User: How can a helical minibinder cover a surface where greasy side chains sit among charged ones? The target is the GST N-terminal domain of rat hematopoietic prostaglandin D synthase.

Target: PNYKLLYFNMRGRAEIIRYIFAYLDIKYEDHRIEQADWPKIKPTLPFGKIPVLEVEGLTLHQSLAIARYLTKNTDLAG

Starting binder, 93 residues: SEMDRLEREMERKHREYLREPDELAIGALFYVMEKMRDMFFRAKGSRRRQYEILHFMLRIMERFEDSFQALDEVDKAEEEERIMREYREYKNQ

Computed backbone of the complex, before any changes:
């Protein structure tokens, strides 16, 4: 599936998600939002928060929920 | 081990956050998360070690879910950086 991760252009809260993608060798679009653009982007998100993962028409939010989604059925499932 | 020390540190910061959820407590949580991420980065080139660290980080996120949810409420990159800077200054006093 097509994955698109939205977060600021920084390591921050999204870095674990990027590490999960790298570890699992899953391709994704790493969409990095500049601070100047955030006021325009925030209202377009269903929850007004990042990180956000877009996949198969779904919008997932909260870093732990995204991590759980990506690691389900993998050796990282805990 | 480093993971054991970070887990105990995370536990302390989580309890402090629950007791007094202010910006210094948020900064402390960001600081511990940064140390975990640095541990993962230093394991570049060892898939086995990266697995161990990722599994650890996921367990920590689940164990301390309320704290990680609080971090997700910080919605500006500059605010996150300011909070971390202020915590580092506080820590160094």
């Amino acid at each position: 599936p097509n994955y698109k991760l939205l977060y600021f252009n920084m390591r921050g809260r999204a870095e674990i998600i990027r590490y999960i993608f790298a570890y699992l060798d899953i391709k994704y679009e790493d969409h990095r939002i500049e601070q100047a653009d955030w006021p325009k982007i925030k209202p377009t998100l269903p929850f007004g928060k990042i990180p956000v993962l877009e996949v198969e028409g779904l919008t997932l939010h909260q870093s732990l929920a995204i991590a759980r989604y990506l690691t389900k059925n993998t050796d990282l499932a805990g | 081990s480093e993971m054991d020390r970070l887990e105990r540190e995370m536990e302390r910061k989580h309890r402090e956050y629950l007791r007094e959820p202010d910006e210094l407590a948020i900064g402390a949580l960001f600081y511990v998360m940064e140390k975990m991420r640095d541990m993962f980065f230093r394991a570049k080139g060892s898939r086995r070690r990266q697995y161990e660290i990722l599994h650890f980080m996921l367990r920590i996120m689940e164990r301390f879910e309320d704290s990680f949810q609080a971090l997700d409420e910080v919605d500006k990159a500059e605010e996150e950086e300011r909070i971390m800077r202020e915590y580092r200054e506080y820590k160094n006093q």

Advisor: It has to bury the nonpolar patches while leaving nearby charges with partners or water. All structures and binding effects here are computed by a model that predicts and assesses interfaces, and none is measured. Each round mutates the binder and is compared with the best design so far.

User: What does E65I do?

Advisor: E65I is predicted to be tolerated, with no real change. Isoleucine still touches target L64 but gives up the salt bridge to target R68, which seems dispensable. The starting design stays.

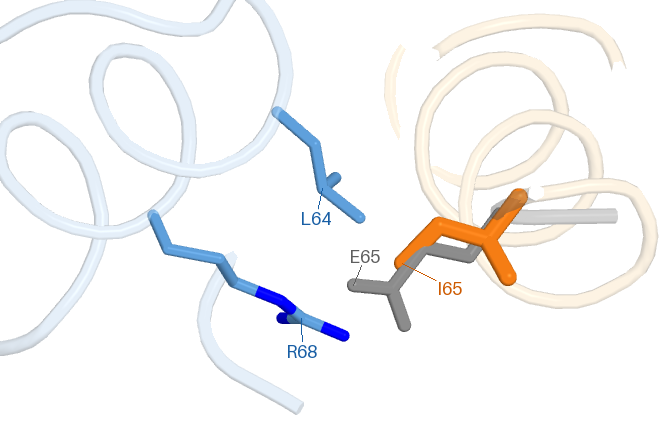
E65I beside target L64 and R68, with the old side chain gray, the new one orange and target residues blue. The close-ups each come from a single predicted structure, whose polar contacts are dashed; some don't hold up in repeat predictions, and the text doesn't count them.

User: And M61F?

Advisor: This too is predicted to be tolerated, and is not kept. Phenylalanine covers target I16 and L64 as methionine does, but loses contact with target S63.

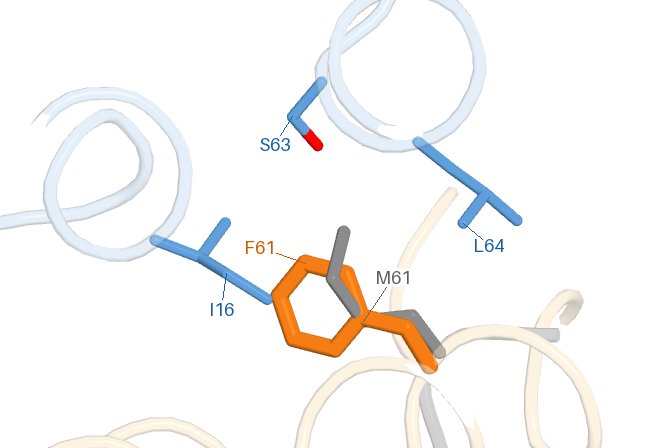
M61F with target I16, S63 and L64.

User: What about K76I, in a loop?

Advisor: The prediction is neutral, so lysine stays. It only grazes target F8 and Q35, and isoleucine's closer fit against that glutamine brings no evident benefit.

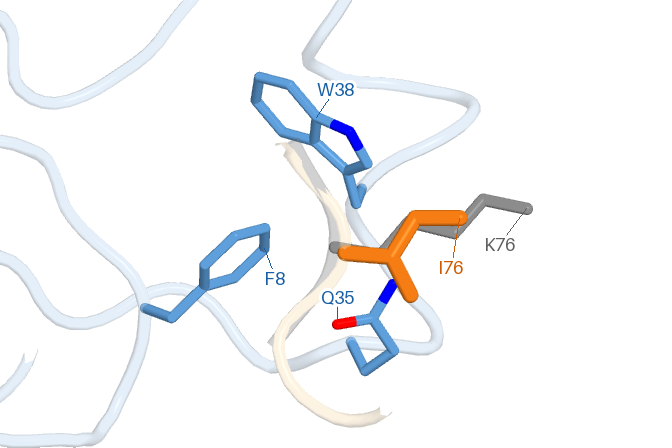
K76I near target F8, Q35 and W38.

User: How does Y51K/E80I fare?

Advisor: The pair is predicted to be tolerated, without earning a place. K51 retains target Y23 and D75 but loses target L76. I80 stays against target M10, giving up a hydrogen bond to target Y7 and a salt bridge to target R13.

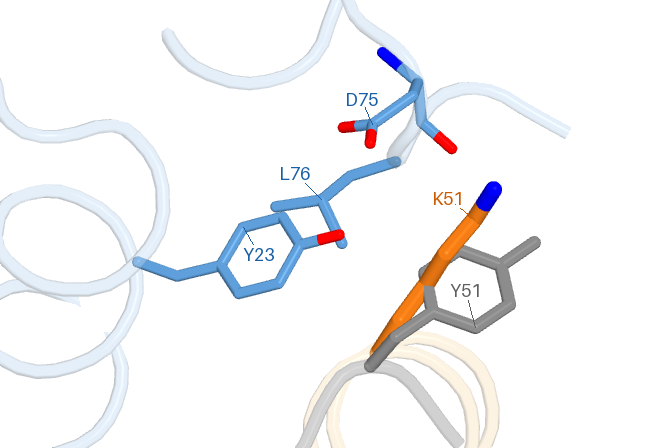
Y51K with target Y23, D75 and L76.

User: What happens with R37N?

Advisor: R37N is predicted to be advantageous and is carried forward. Arginine puts a positive charge near target R11. Asparagine removes it while still touching target E15 and Y19, and binder E34 gains a salt bridge to target R11. Relief of repulsion is the likely reason.

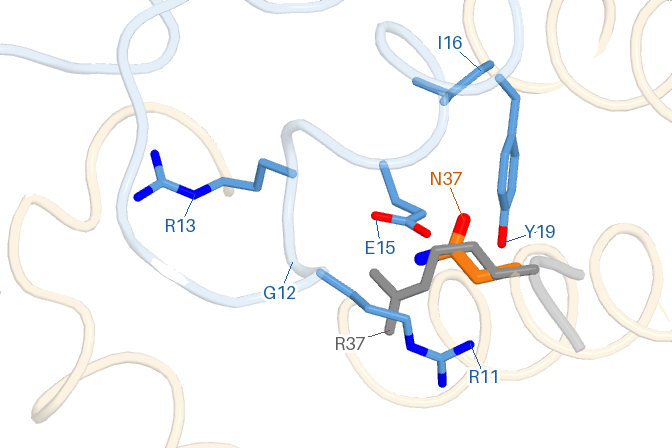
R37N among target R11, E15 and Y19.

User: Then N37M/D72Y/D75E?

Advisor: That is predicted to be severely damaging, and is dropped. Beforehand, binder D72 pairs with target R13 and hydrogen-bonds to target S63, while binder D75 pairs with target K42. A bulky tyrosine might disrupt this network, but the new pose is too uncertain to interpret, and no single mutation can be blamed.

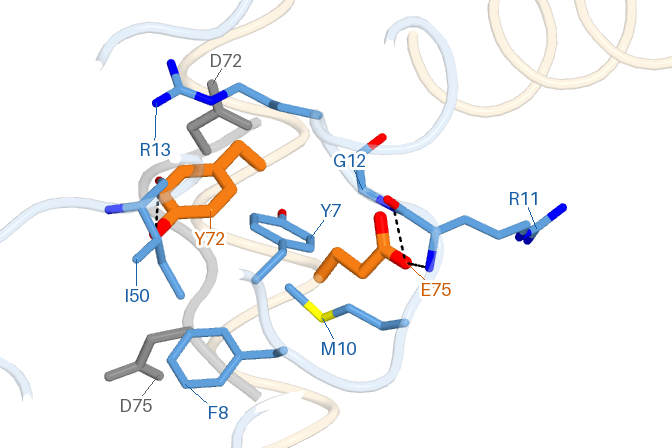
D72Y/D75E, with the old binder overlaid on the new pose, near target Y7, F8, M10 and R13.

User: What does E62Y do?

Advisor: It is predicted to be damaging, so glutamate stays. Tyrosine lies against target L64 and R68 but cannot form glutamate's salt bridge with that arginine, and its packing apparently fails to compensate.

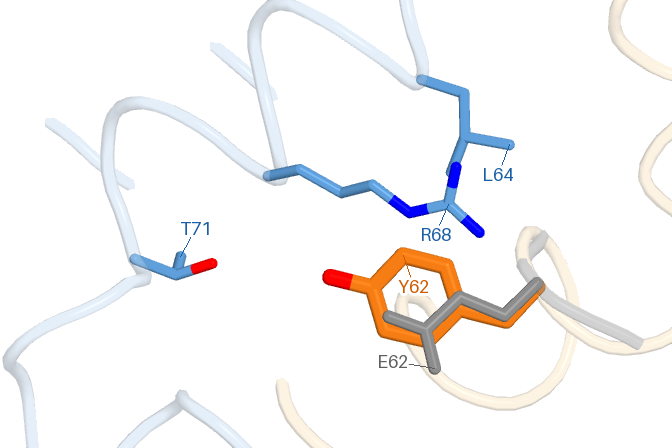
E62Y beside target L64, R68 and T71.

User: And H55K/K76S?

Advisor: Together they are predicted to be advantageous, and both are kept. Where histidine only brushes the target, K55 rests on target L76 and hydrogen-bonds to its backbone. Binder position 76 makes little contact either way. The new bond may help, though neither mutation is tested alone.

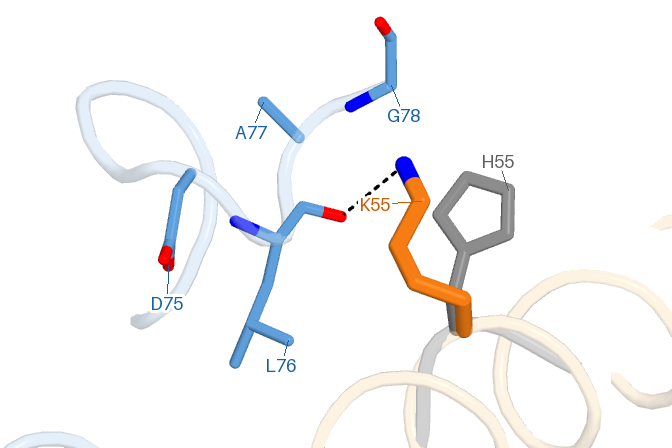
H55K along target D75, L76, A77 and G78.

User: How about N37L/E78K?

Advisor: This round is predicted to be tolerated, leaving the best design so far unchanged. L37 still meets target E15 and Y19, and K78 still meets target Q35, suggesting that neither position strictly needs its old side chain.

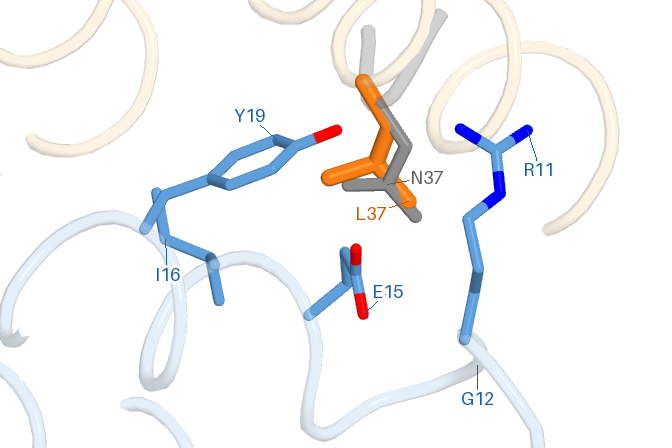
N37L among target R11, E15 and Y19.

User: What comes of E34Y/Y51K/L54Y?

Advisor: The combination is predicted to be heavily damaging and is discarded. Y34 forfeits the salt bridge to target R11, and both K51 and Y54 lose target Y23, with Y54 reaching target I20, A67 and T71 instead. Lost charge pairing and added bulk could both contribute.

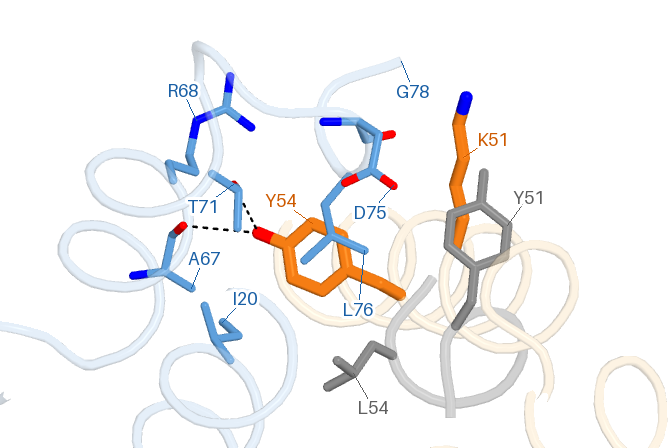
L54Y/Y51K near target I20, A67, T71, D75 and L76.

User: And Q69R?

Advisor: Q69R is predicted to be damaging and is left out. Arginine gains a hydrogen bond to target Q62, which glutamine hardly reaches, while some contacts with target R13 and Y19 disappear elsewhere. The local contacts do not explain the result.

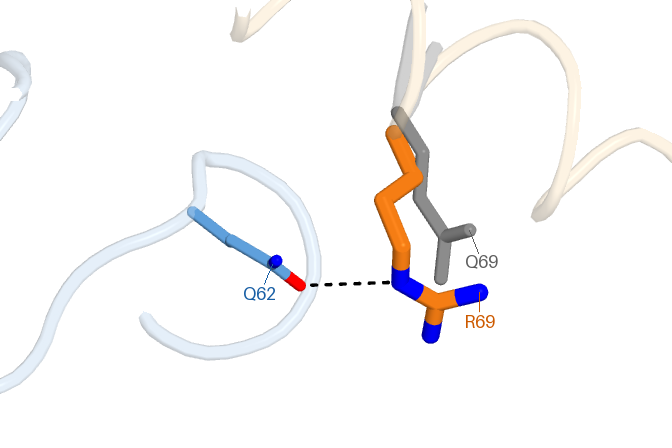
Q69R beside target Q62.

User: What about E34D/E62W/E78L?

Advisor: These are predicted to be tolerated, with no gain to carry forward. D34 preserves the salt bridge to target R11, and L78 stays on target Q35. W62 loses its bridge but spreads over target L64, A67 and R68, so packing may sometimes substitute for charge there.

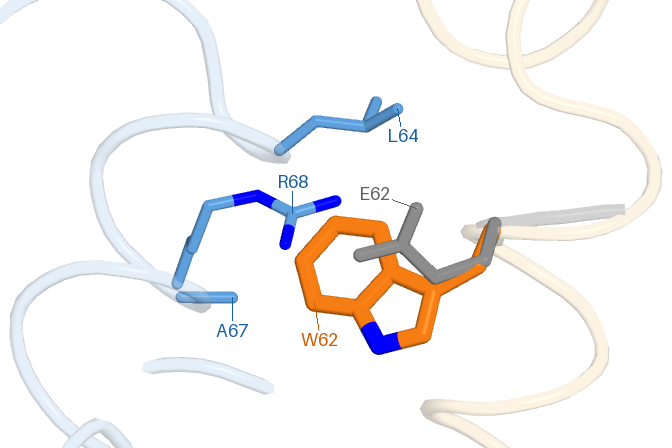
E62W against target L64, A67 and R68.

User: What does D72I do?

Advisor: It is predicted to be damaging, and aspartate stays. Isoleucine touches target K49 and Q62 but loses the salt bridge to target R13 and the hydrogen bonds to target S63. This polar spot appears to suit a small carboxylate.

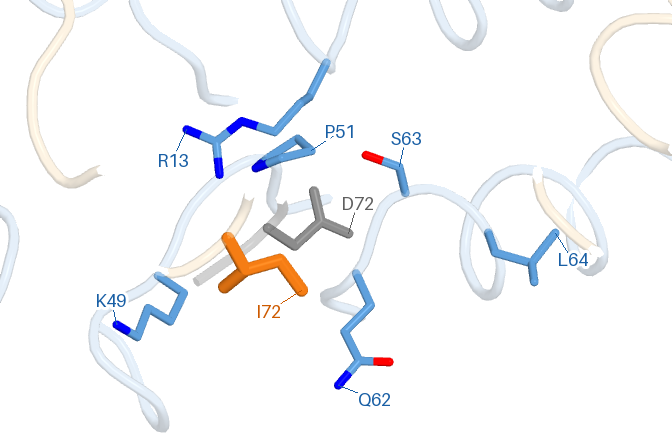
D72I among target R13, K49, Q62 and S63.

User: How does F41D/Q69R/E80I turn out?

Advisor: The set is predicted to be advantageous and joins the best design so far. Phenylalanine only skims target Y19, whereas D41 hydrogen-bonds to it and pairs with target R11, despite the like charge of target E15 nearby. R69 bonds to target Q62, and I80 trades its polar contacts for nonpolar ones, touching target F8 as well as M10. Since Q69R alone is unfavorable and E80I belongs to an earlier neutral pair, F41D is a plausible contributor, but it is not isolated.

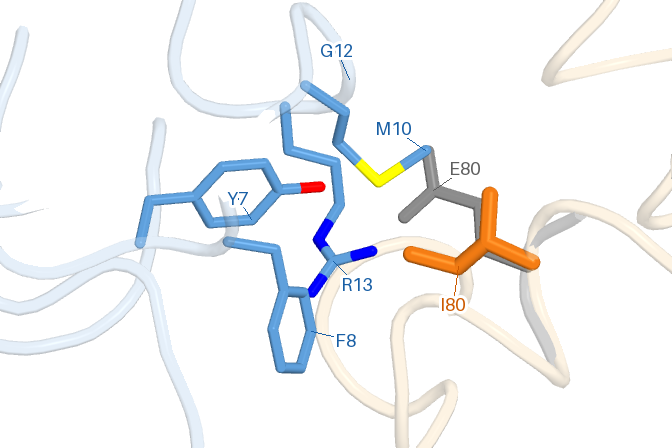
E80I near target Y7, F8, M10 and R13.

User: And Y51K by itself?

Advisor: Alone it is predicted to be tolerated, and tyrosine remains. Lysine keeps target Y23 and forms a salt bridge with target D75, perhaps offsetting lost contact with target L76.

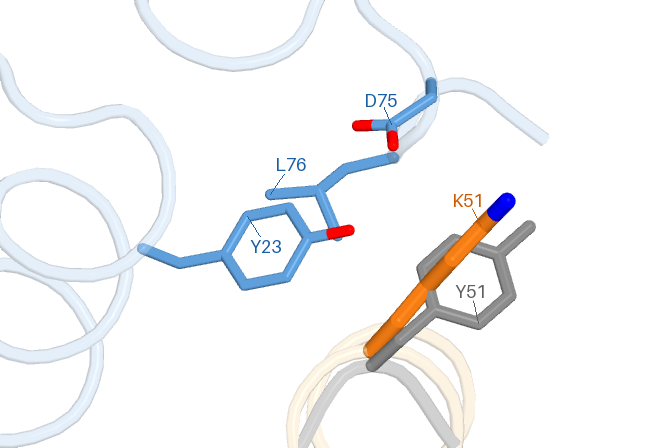
Y51K with target Y23, D75 and L76.

User: What about F40H?

Advisor: No real change is predicted, so phenylalanine stays. Either ring lies against target Y19.

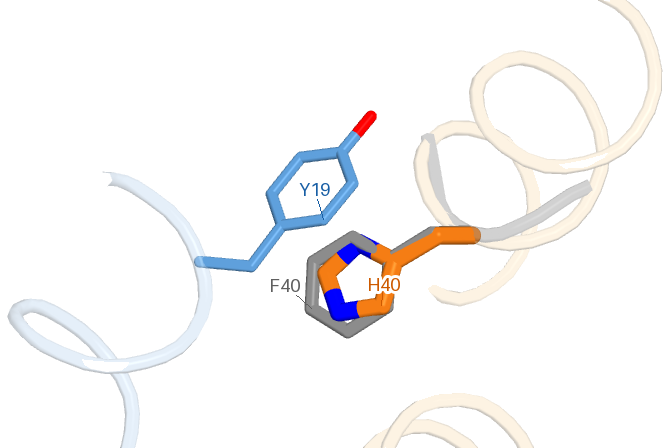
F40H against target Y19.

User: Does E62D matter?

Advisor: The shorter acid is predicted to be tolerated, though it is not adopted. It loses target L64 but holds the salt bridge to target R68, which seems sufficient.

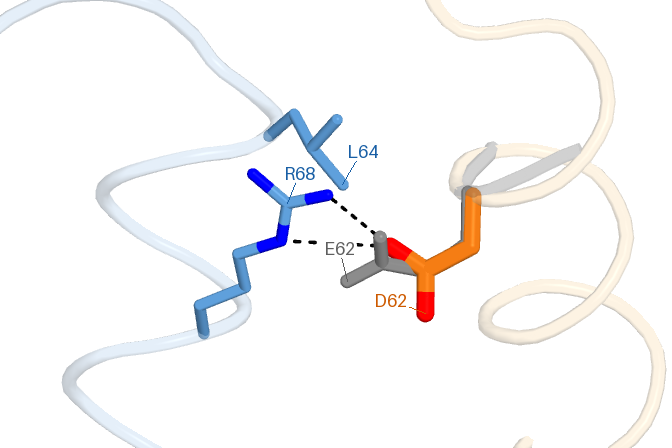
E62D beside target L64 and R68.

User: And N37H/S76M?

Advisor: This pair is also predicted to be tolerated and is set aside. H37 reproduces asparagine's contacts with target R11, E15 and Y19, while M76, like serine, scarcely reaches the target.

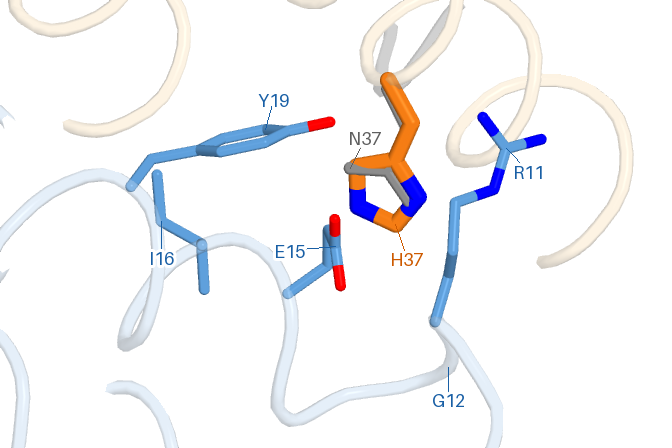
N37H among target R11, E15 and Y19.

User: What does M33D do?

Advisor: M33D is predicted to be slightly advantageous and is kept. Methionine rests against target G12 and R13, while aspartate loses the glycine contact and adds a salt bridge to the arginine. Charge pairing probably helps, although some packing on target R13 and Y19 is lost elsewhere.

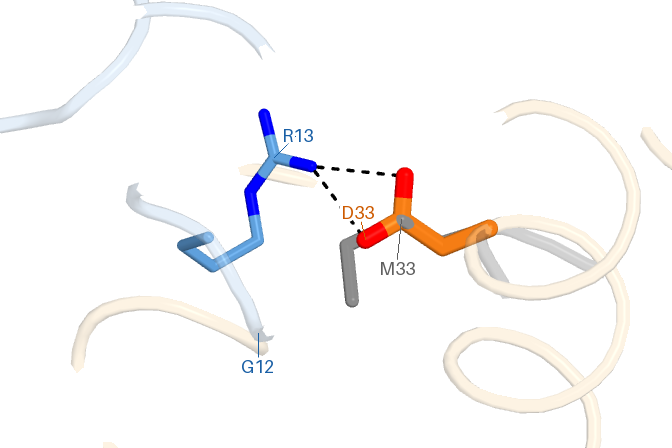
M33D beside target G12 and R13.

User: Which design is best overall?

Advisor: The one carrying M33D/R37N/F41D/H55K/Q69R/K76S/E80I, which is predicted to be far better than the start and has a confidently modelled interface.

Its sequence: SEMDRLEREMERKHREYLREPDELAIGALFYVDEKMNDMFDRAKGSRRRQYEILKFMLRIMERFEDSFRALDEVDSAEEIERIMREYREYKNQ

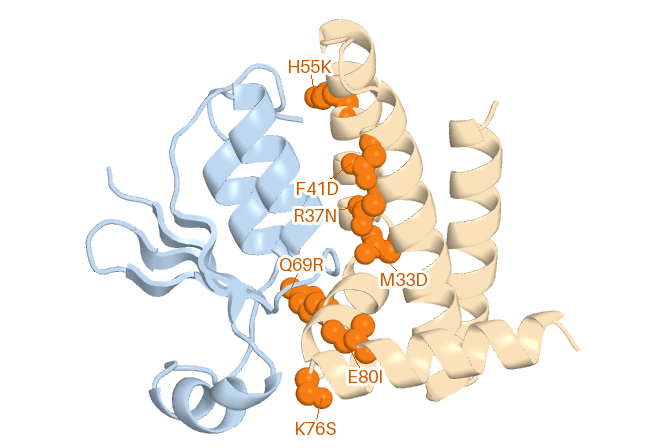
The final complex, with the target pale blue, the binder pale orange and side chains that differ from the start as orange spheres.

User: So what does this target want from a binder?

Advisor: The predictions favor acids facing its arginines: binder D33 and D72 at target R13, binder E34, D38 and D41 at target R11, and an acid at binder position 62 for target R68. Binder D72 also hydrogen-bonds to target S63, and appears especially worth preserving.

Alongside these charges, binder F40, Y51, L54, M57 and M61 cover the patch formed by target I16, Y19, Y23, L64 and L76. Binder I80 covers target F8 and M10, and binder K55 donates hydrogen bonds to the target's backbone. There is some latitude at binder positions 40, 51, 61, 65, 76 and 78, and position 37 accepts several uncharged side chains.

The predictions argue against arginine at binder position 37, isoleucine at 72 and tyrosine at 62. Tyrosines at binder positions 34, 54 and 72 are also suspect, though they appear only in combination with other mutations.